# Tuning an antibody Fv against ribosomal protein bS6

The target was bS6, a protein of the small ribosomal subunit, from Solidesulfovibrio magneticus. The site was a largely helical surface with adjoining loops.

Target sequence: MRKYEALLLLSPELATDNRQEIVENLKGVLERQGTTMLSVDEWGMKDLAYPVQKKTRGHYTRFEFAAPATAIAEFERIVRITDGVMKFITVKLADKYVPEGA

Starting Fv: VH: QVQLVQSGAEVKKPGASVKVSCKASGYTFTSLRIHWVRQAPGQGLEWMGYIDPEDGDTKYAQNFQDRVTMTRDTSISTAYMELSRLRSDDTAVYYCARGIAAYKNFAILKYWGQGTTVTVSS VL: DIVMSQSPSSLSASVGDRVTITCKSSQSVYYSDKDENVLAWYQQKPGKSPKLLIYWADIRASGVPDRFSGSGSGTDFTLTISSLQPEDFATYYCQQDVSGVTFGQGTKLEIK

Predicted structure:
Amino acid sequence: MRKYEALLLLSPELATDNRQEIVENLKGVLERQGTTMLSVDEWGMKDLAYPVQKKTRGHYTRFEFAAPATAIAEFERIVRITDGVMKFITVKLADKYVPEGA
Amino acid sequence: QVQLVQSGAEVKKPGASVKVSCKASGYTFTSLRIHWVRQAPGQGLEWMGYIDPEDGDTKYAQNFQDRVTMTRDTSISTAYMELSRLRSDDTAVYYCARGIAAYKNFAILKYWGQGTTVTVSS
Amino acid sequence: DIVMSQSPSSLSASVGDRVTITCKSSQSVYYSDKDENVLAWYQQKPGKSPKLLIYWADIRASGVPDRFSGSGSGTDFTLTISSLQPEDFATYYCQQDVSGVTFGQGTKLEIK
């Protein structure tokens, strides 16, 4: 198990409930891959330094999680095809994660 | 919780019309398409079309193109399907359904109404 | 219209069995813009609305037990139930949406 973060940039045009549904869907993709979700952090609407898909603002959501490396490829595949995700990045934070109290 | 609640059962004569309602709750009604699917007794599922509640845009299955009208009233979060010139083989359960926000342009029908039985008999 | 043909039309099985249902489309249901097959599976019990099981051919919907899995590509698709439970006796439908929405004719799974 390795520790990761994923930062998702969601369209400013999404209704709040649709954005929440999309985030829950993507969280579920990770969880079905043997992932331990450590946090889901909504950073909220932000002004972008450069336009993305002709938008000058977007909604950031950050996942922090521990997962087998094989889960990352599947997660990224699903994110790429998910409506409303304008941009994303996945970053490895640590090579090994051991759950506290495991 | 997303819910789709449909109007009650209808009994109609051949040649009449029926209008089934589908009241949506638990999400932003205008943001996702409402699909209509019917099922004749003992038969499979048949897609009839969808409406986009934001602008009222519709797409109908070719078999229904000349008899179906789908509308909505955004003030009460309700979609409607009207089928005209009814015949006995229109006897079916009629469902409304909603896709998922992650893939709004595809019929991935996660949320379903309870169904409305329409019986057409002479 | 893309015709969806399911096989078998019915089958009997016992609790604990591995069950396989197939769905064949008259044309490819591959959608290149998403690099995915636009293929879903639904479960329906008598008097109830359909329940989404699988979408994109192999993605399990939330709340669906992991004994359900989907596979296949192009024109040939399979729904598998790895260890049949009493609540799994139902009718199963495949559905495509690459070119208009069409469903298979259904497969009835009965208790043996």
């Amino acid at each position: 198990m390795r520790k990761y973060e994923a930062l998702l940039l969601l369209s400013p045009e999404l209704a709040t409930d649709n954005r929440q549904e999309i985030v829950e869907n993507l969280k579920g993709v990770l969880e079905r891959q043997g992932t331990t979700m450590l946090s889901v952090d909504e950073w909220g609407m932000k002004d972008l330094a450069y336009p993305v898909q002709k938008k000058t603002r977007g909604h950031y959501t950050r996942f922090e999680f521990a997962a087998p490396a094989t889960a990352i490829a599947e997660f990224e595949r699903i994110v790429r095809i998910t409506d409303g995700v304008m941009k994303f990045i996945t970053v490895k934070l640590a090579d090994k994660y051991v759950p506290e109290g495991a | 919780q997303v819910q789709l609640v449909q109007s009650g059962a209808e009994v109609k004569k051949p040649g009449a019309s029926v209008k089934v309602s589908c009241k949506a709750s638990g999400y932003t009604f205008t943001s996702l398409r409402i699909h209509w699917v019917r099922q004749a007794p003992g038969q499979g599922l048949e897609w009839m079309g969808y409406i986009d509640p934001e602008d009222g845009d519709t797409k109908y299955a070719q078999n229904f193109q000349d008899r179906v009208t789908m509308t909505r009233d955004t003030s009460i979060s309700t979609a409607y399907m009207e089928l005209s010139r009814l015949r006995s083989d229109d006897t079916a359960v009629y469902y409304c359904a909603r896709g998922i926000a992650a893939y709004k342009n595809f019929a991935i029908l996660k949320y379903w109404g309870q169904g409305t039985t329409v019986t057409v008999s002479s | 219209d893309i015709v969806m043909s399911q096989s078998p039309s019915s089958l009997s099985a016992s609790v604990g069995d591995r069950v396989t249902i197939t769905c064949k489309s008259s044309q490819s249901v591959y959608y290149s813009d998403k690099d995915e097959n636009v293929l879903a599976w639904y479960q329906q019990k008598p008097g109830k609305s359909p329940k989404l099981l699988i979408y994109w051919a192999d993605i399990r919907a939330s709340g669906v037990p992991d004994r359900f899995s989907g596979s296949g590509s192009g024109t040939d698709f399979t729904l598998t139930i790895s260890s049949l439970q009493p609540e799994d006796f139902a009718t199963y439908y495949c559905q495509q949406d690459v070119s208009g929405v069409t469903f298979g004719q259904g497969t009835k799974l009965e208790i043996k």

Numbering runs sequentially along each chain, not by an antibody scheme. Initially, heavy-chain CDR-H1 met target A15, D17 and N18, CDR-H3 reached from N18 and E21 across to D83, and the light-chain loops gathered around R77, I78 and I81. All structures and outcomes here came from computational prediction, not from experiments.

Each step was made on, and compared with, the best design so far, called the template.

## CDR-H1 and CDR-H3

Step 1 was heavy-chain Y27K, in CDR-H1, where the tyrosine grazed target D17. The swap was predicted to render the binder less potent. The lysine did lie against D17, but the opposite charges may not have made up for an aromatic ring that supported the loop.

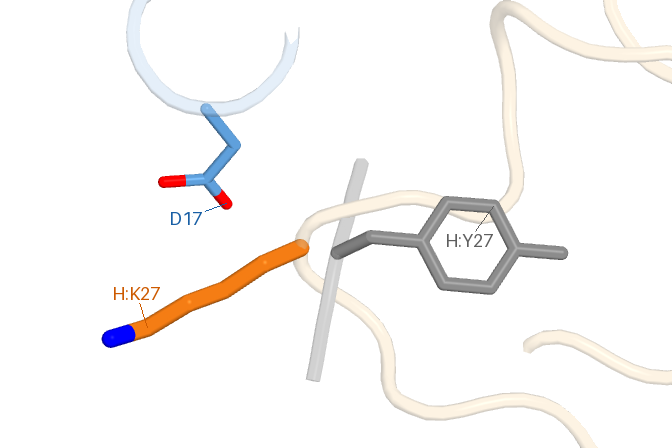
Heavy-chain Y27K beside target D17, with the old side chain gray, the new one orange and the target blue. In every panel, a dashed line is a polar contact in that particular model; the description keeps to bonds found in a majority of the models.

Step 2 was heavy-chain L32Y+A102N. L32 in CDR-H1 brushed target N18, while A102 in CDR-H3 shared a backbone-to-backbone hydrogen bond with target D83. In this binder, the pair reduced predicted binding. Y32 hydrogen-bonded to target N18, and N102 kept the D83 bond while adding contacts with I22, N25 and T82. Heavy-chain Y111 gained a bond to target E21, but heavy-chain A101 lost its own, plus its packing on N18 and I22. The larger side chains may have displaced A101.

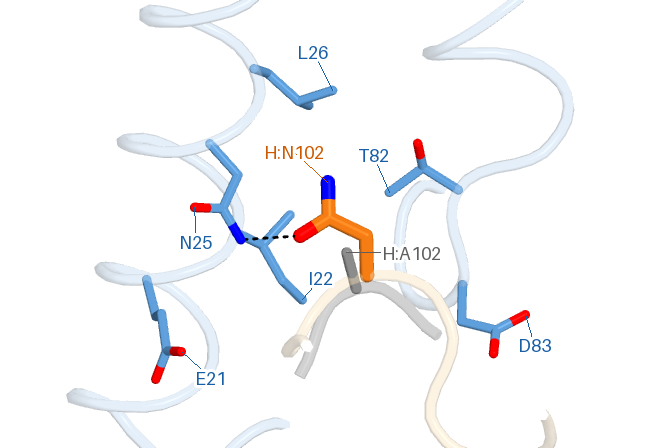
Heavy-chain A102N among target E21, I22, N25, L26, T82 and D83.

Step 3 was heavy-chain Y111K, at the base of CDR-H3, where the tyrosine just reached target E21. The prediction flagged it as probably looser than the template. The lysine found no lasting contact, suggesting that a nearby acid was not enough to make a salt bridge.

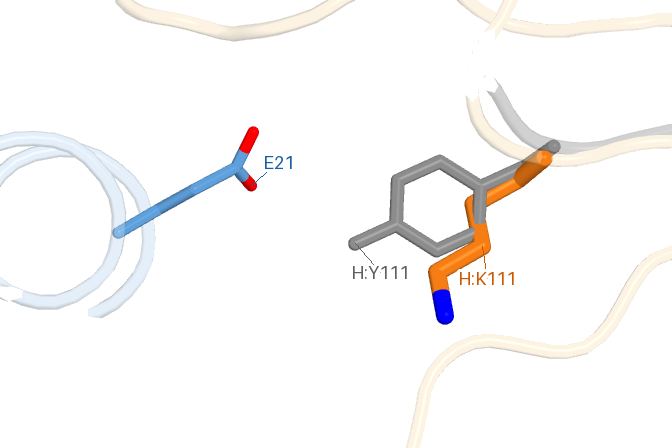
Heavy-chain Y111K near target E21.

## The light-chain loops and CDR-H1

Step 4 was heavy-chain L32G + light-chain E36S. L32 skimmed target N18, and E36 in CDR-L1 formed a salt bridge with target R77 and rested against I81. The expected effect on affinity was detrimental. The serine hydrogen-bonded to R77 but left I81, the glycine made no stable contact, and heavy-chain A101 came off target I22. Lost packing or a floppier CDR-H1 could have been responsible.

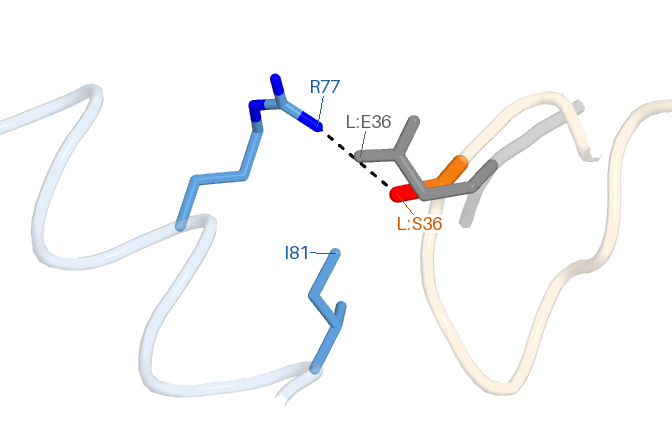
Light-chain E36S with target R77 and I81.

Step 5 was light-chain D35K, at a CDR-L1 position with no persistent target contact. For this variant, predicted affinity rose, and it became the template. The lysine had no steady partner either, so contacts did not explain the gain. Longer-range attraction to acidic target residues such as D83 was one possibility.

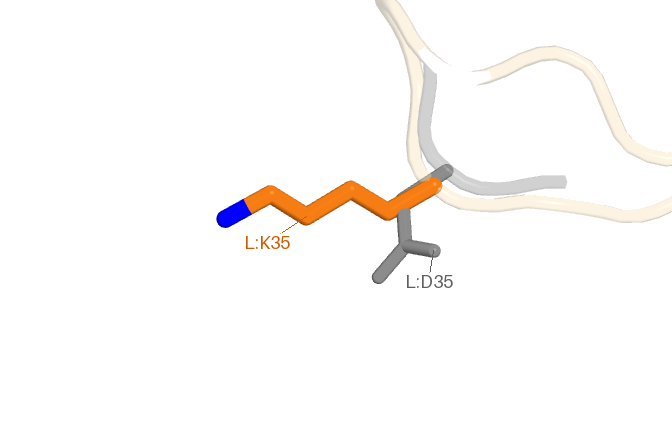
Light-chain D35K, with no target residue near enough to draw.

Step 6 was heavy-chain Y27S + light-chain R60K. Y27 lightly touched target D17, and R60 in CDR-L2 hydrogen-bonded through its backbone to target R32. Together they rendered the modelled binder less potent. K60 kept that bond and added packing against R32, while S27 still only grazed D17. Losing the ring may have mattered, as in step 1, though the swaps were not separated.

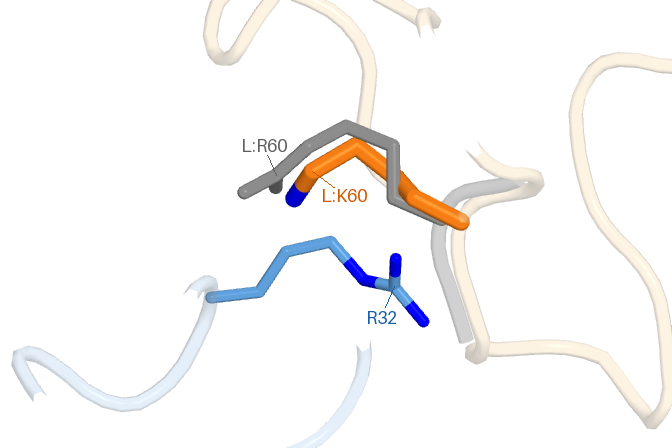
Light-chain R60K beside target R32.

Step 7 was light-chain E36Q, neutralizing the glutamate that paired with target R77 and lay against I81. In this binder, it left predicted binding about the same, and the template stayed. Glutamine retained the I81 packing, but its predecessor's salt bridge disappeared, as did one from light-chain D58 to R77. Side-chain reach therefore seemed more important here than charge.

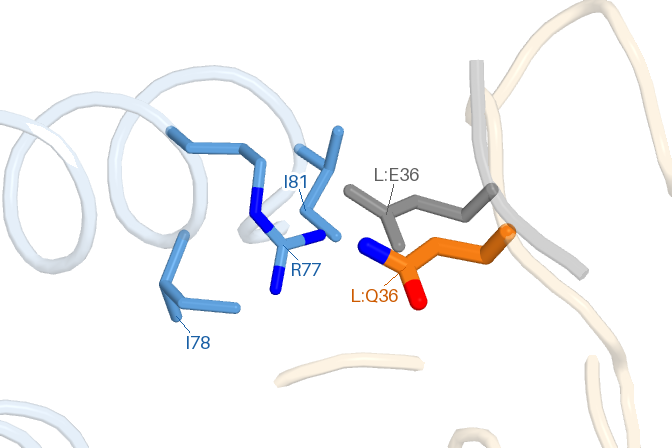
Light-chain E36Q with target R77, I78 and I81.

Step 8 was heavy-chain L32M + light-chain Y55F. L32 brushed target N18, and Y55, a framework residue, hydrogen-bonded to target N25. The pair was flagged as probably looser in the prediction. Methionine touched N18 just as faintly, while phenylalanine lost steady contact, making the missing hydroxyl the likelier cause.

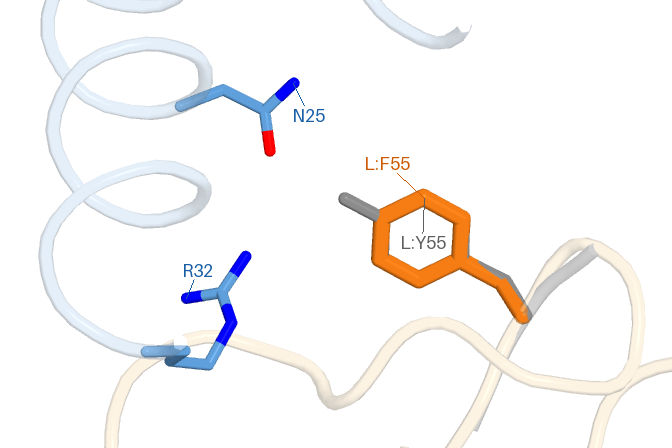
Light-chain Y55F near target N25 and R32.

## Around target I81, T82 and D83

Step 9 was heavy-chain A102K + light-chain K34R. A102 paired backbones with target D83. K34, in CDR-L1, salt-bridged to D83, leaned on target I81 and hydrogen-bonded to its backbone. The expected effect on affinity was strongly detrimental. The complex could not be modelled reliably, so no new contacts could be read. Crowding at position 102 would fit step 2, although the arginine may also have contributed.

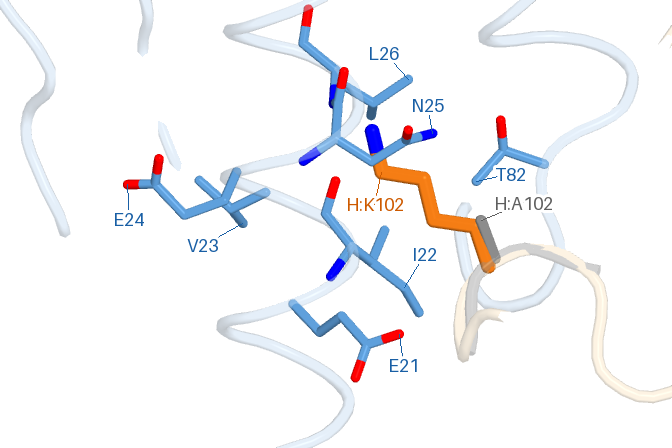
Heavy-chain A102K laid onto the template's pose, near target E21 through L26 and T82.

Step 10 was heavy-chain K104E, at a CDR-H3 residue whose backbone hydrogen-bonded to target D83. For this variant, computed affinity fell. The bond survived, which pointed to the side chain: glutamate probably met repulsion from D83.

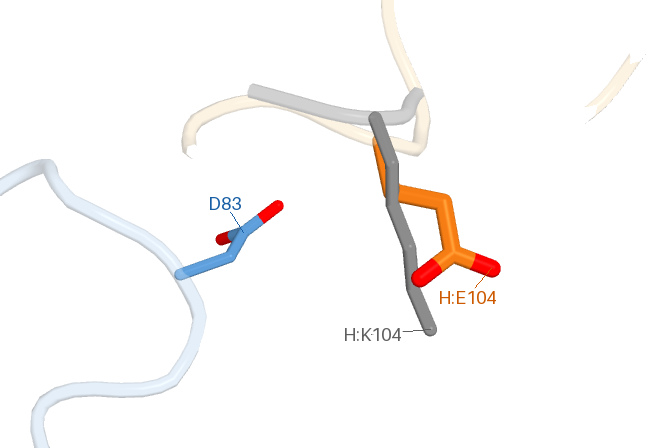
Heavy-chain K104E beside target D83.

Step 11 was light-chain K34V+R60Q. K34 engaged target I81 and D83, and the R60 backbone bonded to target R32. The swaps were predicted to render the binder far less potent. Valine kept only the I81 packing, and glutamine scarcely reached R32. Losing polar anchors in both loops was a plausible cause, and heavy-chain A101 also slipped off target I22.

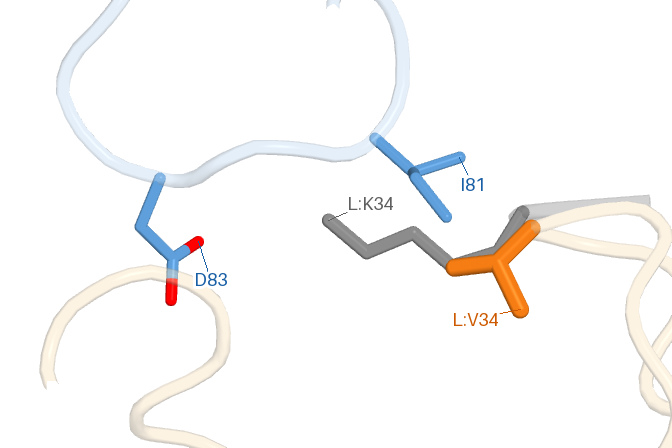
Light-chain K34V with target I81 and D83.

Step 12 was heavy-chain Y103F+K104P, in CDR-H3. Y103 covered target I81 and T82 and hydrogen-bonded to T82, while the K104 backbone bonded to D83. In this binder, the pair boosted predicted binding and was carried forward. Both hydrogen bonds went, but phenylalanine kept the packing and proline settled against D83. Proline may have stiffened the loop, or the hydroxyl may have been costly to bury; neither swap was tested alone.

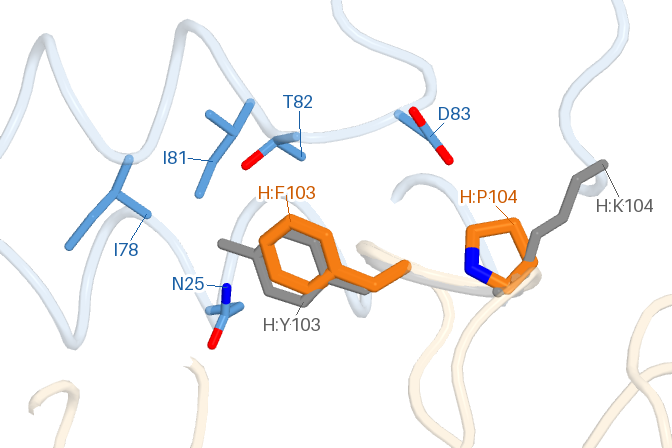
Heavy-chain Y103F+K104P with target N25, I78, I81, T82 and D83.

## The helical face and its rim

Step 13 was heavy-chain I100M + light-chain I59V. I100 in CDR-H3 grazed target E21, and I59 in CDR-L2 sat against target I78. The prediction flagged the pair as probably tighter, making it the template. Methionine brushed both E21 and N25, and valine still met I78. Light-chain K34 lost its salt bridge to target D83, so that bridge appeared dispensable. These contacts offered no clear reason for the gain.

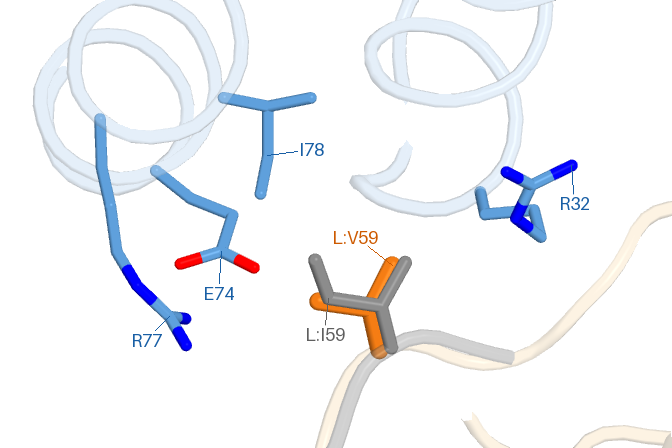
Light-chain I59V among target R32, E74, R77 and I78.

Step 14 was heavy-chain S31F + light-chain Y55F. S31 in CDR-H1 hydrogen-bonded to target N18, as Y55 did to target N25. The expected effect on affinity was severely detrimental. F31 spread over target L14, A15 and N18, F55 hardly touched N25, and both bonds vanished. Extra nonpolar contact apparently could not replace hydroxyls that satisfied the asparagine amides.

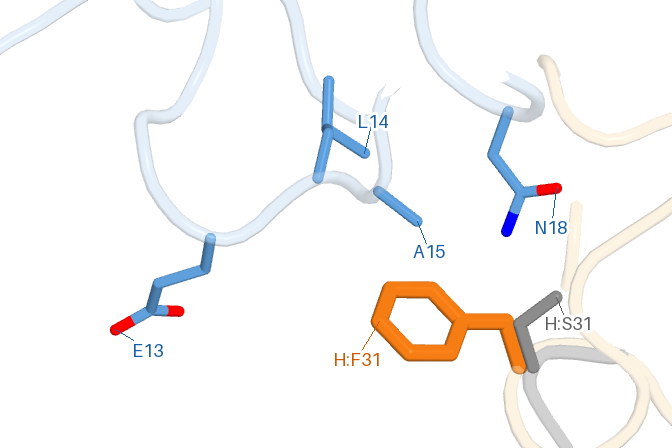
Heavy-chain S31F with target E13, L14, A15 and N18.

Step 15 was light-chain Y31S+S32E, at CDR-L1 positions lacking stable target contacts. For this variant, predicted affinity stayed roughly level, and the template was retained. Neither new residue engaged the target, consistent with positions outside the interface.

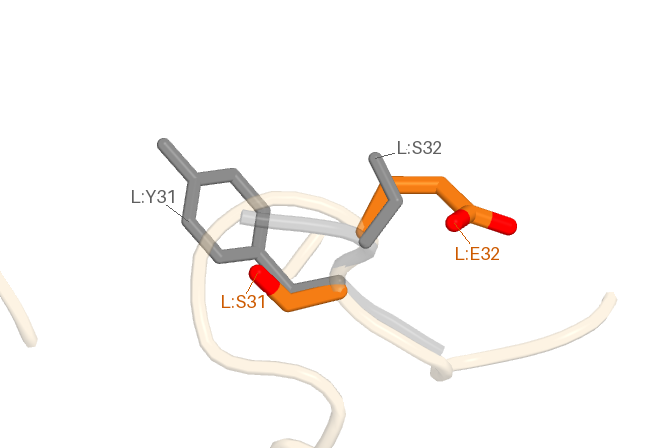
Light-chain Y31S+S32E, with no target residue within drawing range.

## The whole interface

The best design came from step 13 and carried heavy-chain I100M+Y103F+K104P with light-chain D35K+I59V. It was predicted to bind far better than the starting Fv, with a confidently modelled interface.

Final Fv: VH: QVQLVQSGAEVKKPGASVKVSCKASGYTFTSLRIHWVRQAPGQGLEWMGYIDPEDGDTKYAQNFQDRVTMTRDTSISTAYMELSRLRSDDTAVYYCARGMAAFPNFAILKYWGQGTTVTVSS VL: DIVMSQSPSSLSASVGDRVTITCKSSQSVYYSDKKENVLAWYQQKPGKSPKLLIYWADVRASGVPDRFSGSGSGTDFTLTISSLQPEDFATYYCQQDVSGVTFGQGTKLEIK

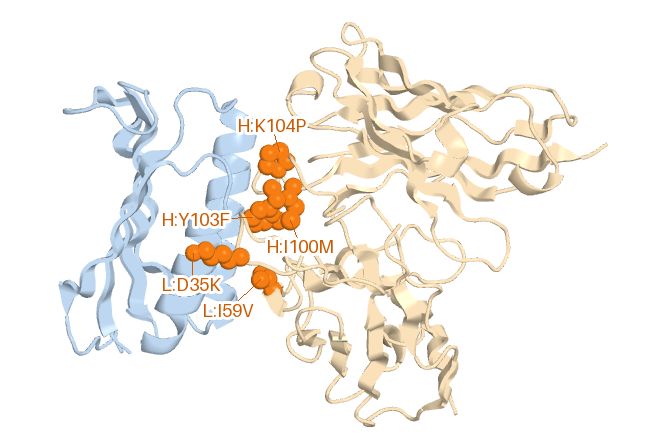
The final complex, with the target pale blue, the binder pale orange and side chains changed from the start as orange spheres.

Along the target's D17 to N25 helix, the predictions favored polar partners: heavy-chain T28 for D17, the heavy-chain S31 hydroxyl for N18, heavy-chain R98 for E21, and the light-chain Y55 hydroxyl for N25. In CDR-H3 they favored small residues at heavy-chain 101 and 102, whose backbones bonded to target E21 and D83, followed by an aromatic ring and a proline over I81 to D83.

On the light chain, they favored K34 reaching the target I81 backbone, W56 and a glutamate or glutamine at 36 against I81, a branched hydrophobe at 59 against I78, and the R60 backbone bonded to target R32. Lysine was preferred to aspartate at light-chain 35, while the salt bridges to target R77 and D83 looked optional.

They disfavored an acid at heavy-chain 104 and lysine in place of heavy-chain Y27 or Y111. With less certainty, because those swaps came in pairs, they also argued against bulk at heavy-chain 31 or 102, replacing heavy-chain L32 or light-chain K34, and removing the light-chain Y55 hydroxyl.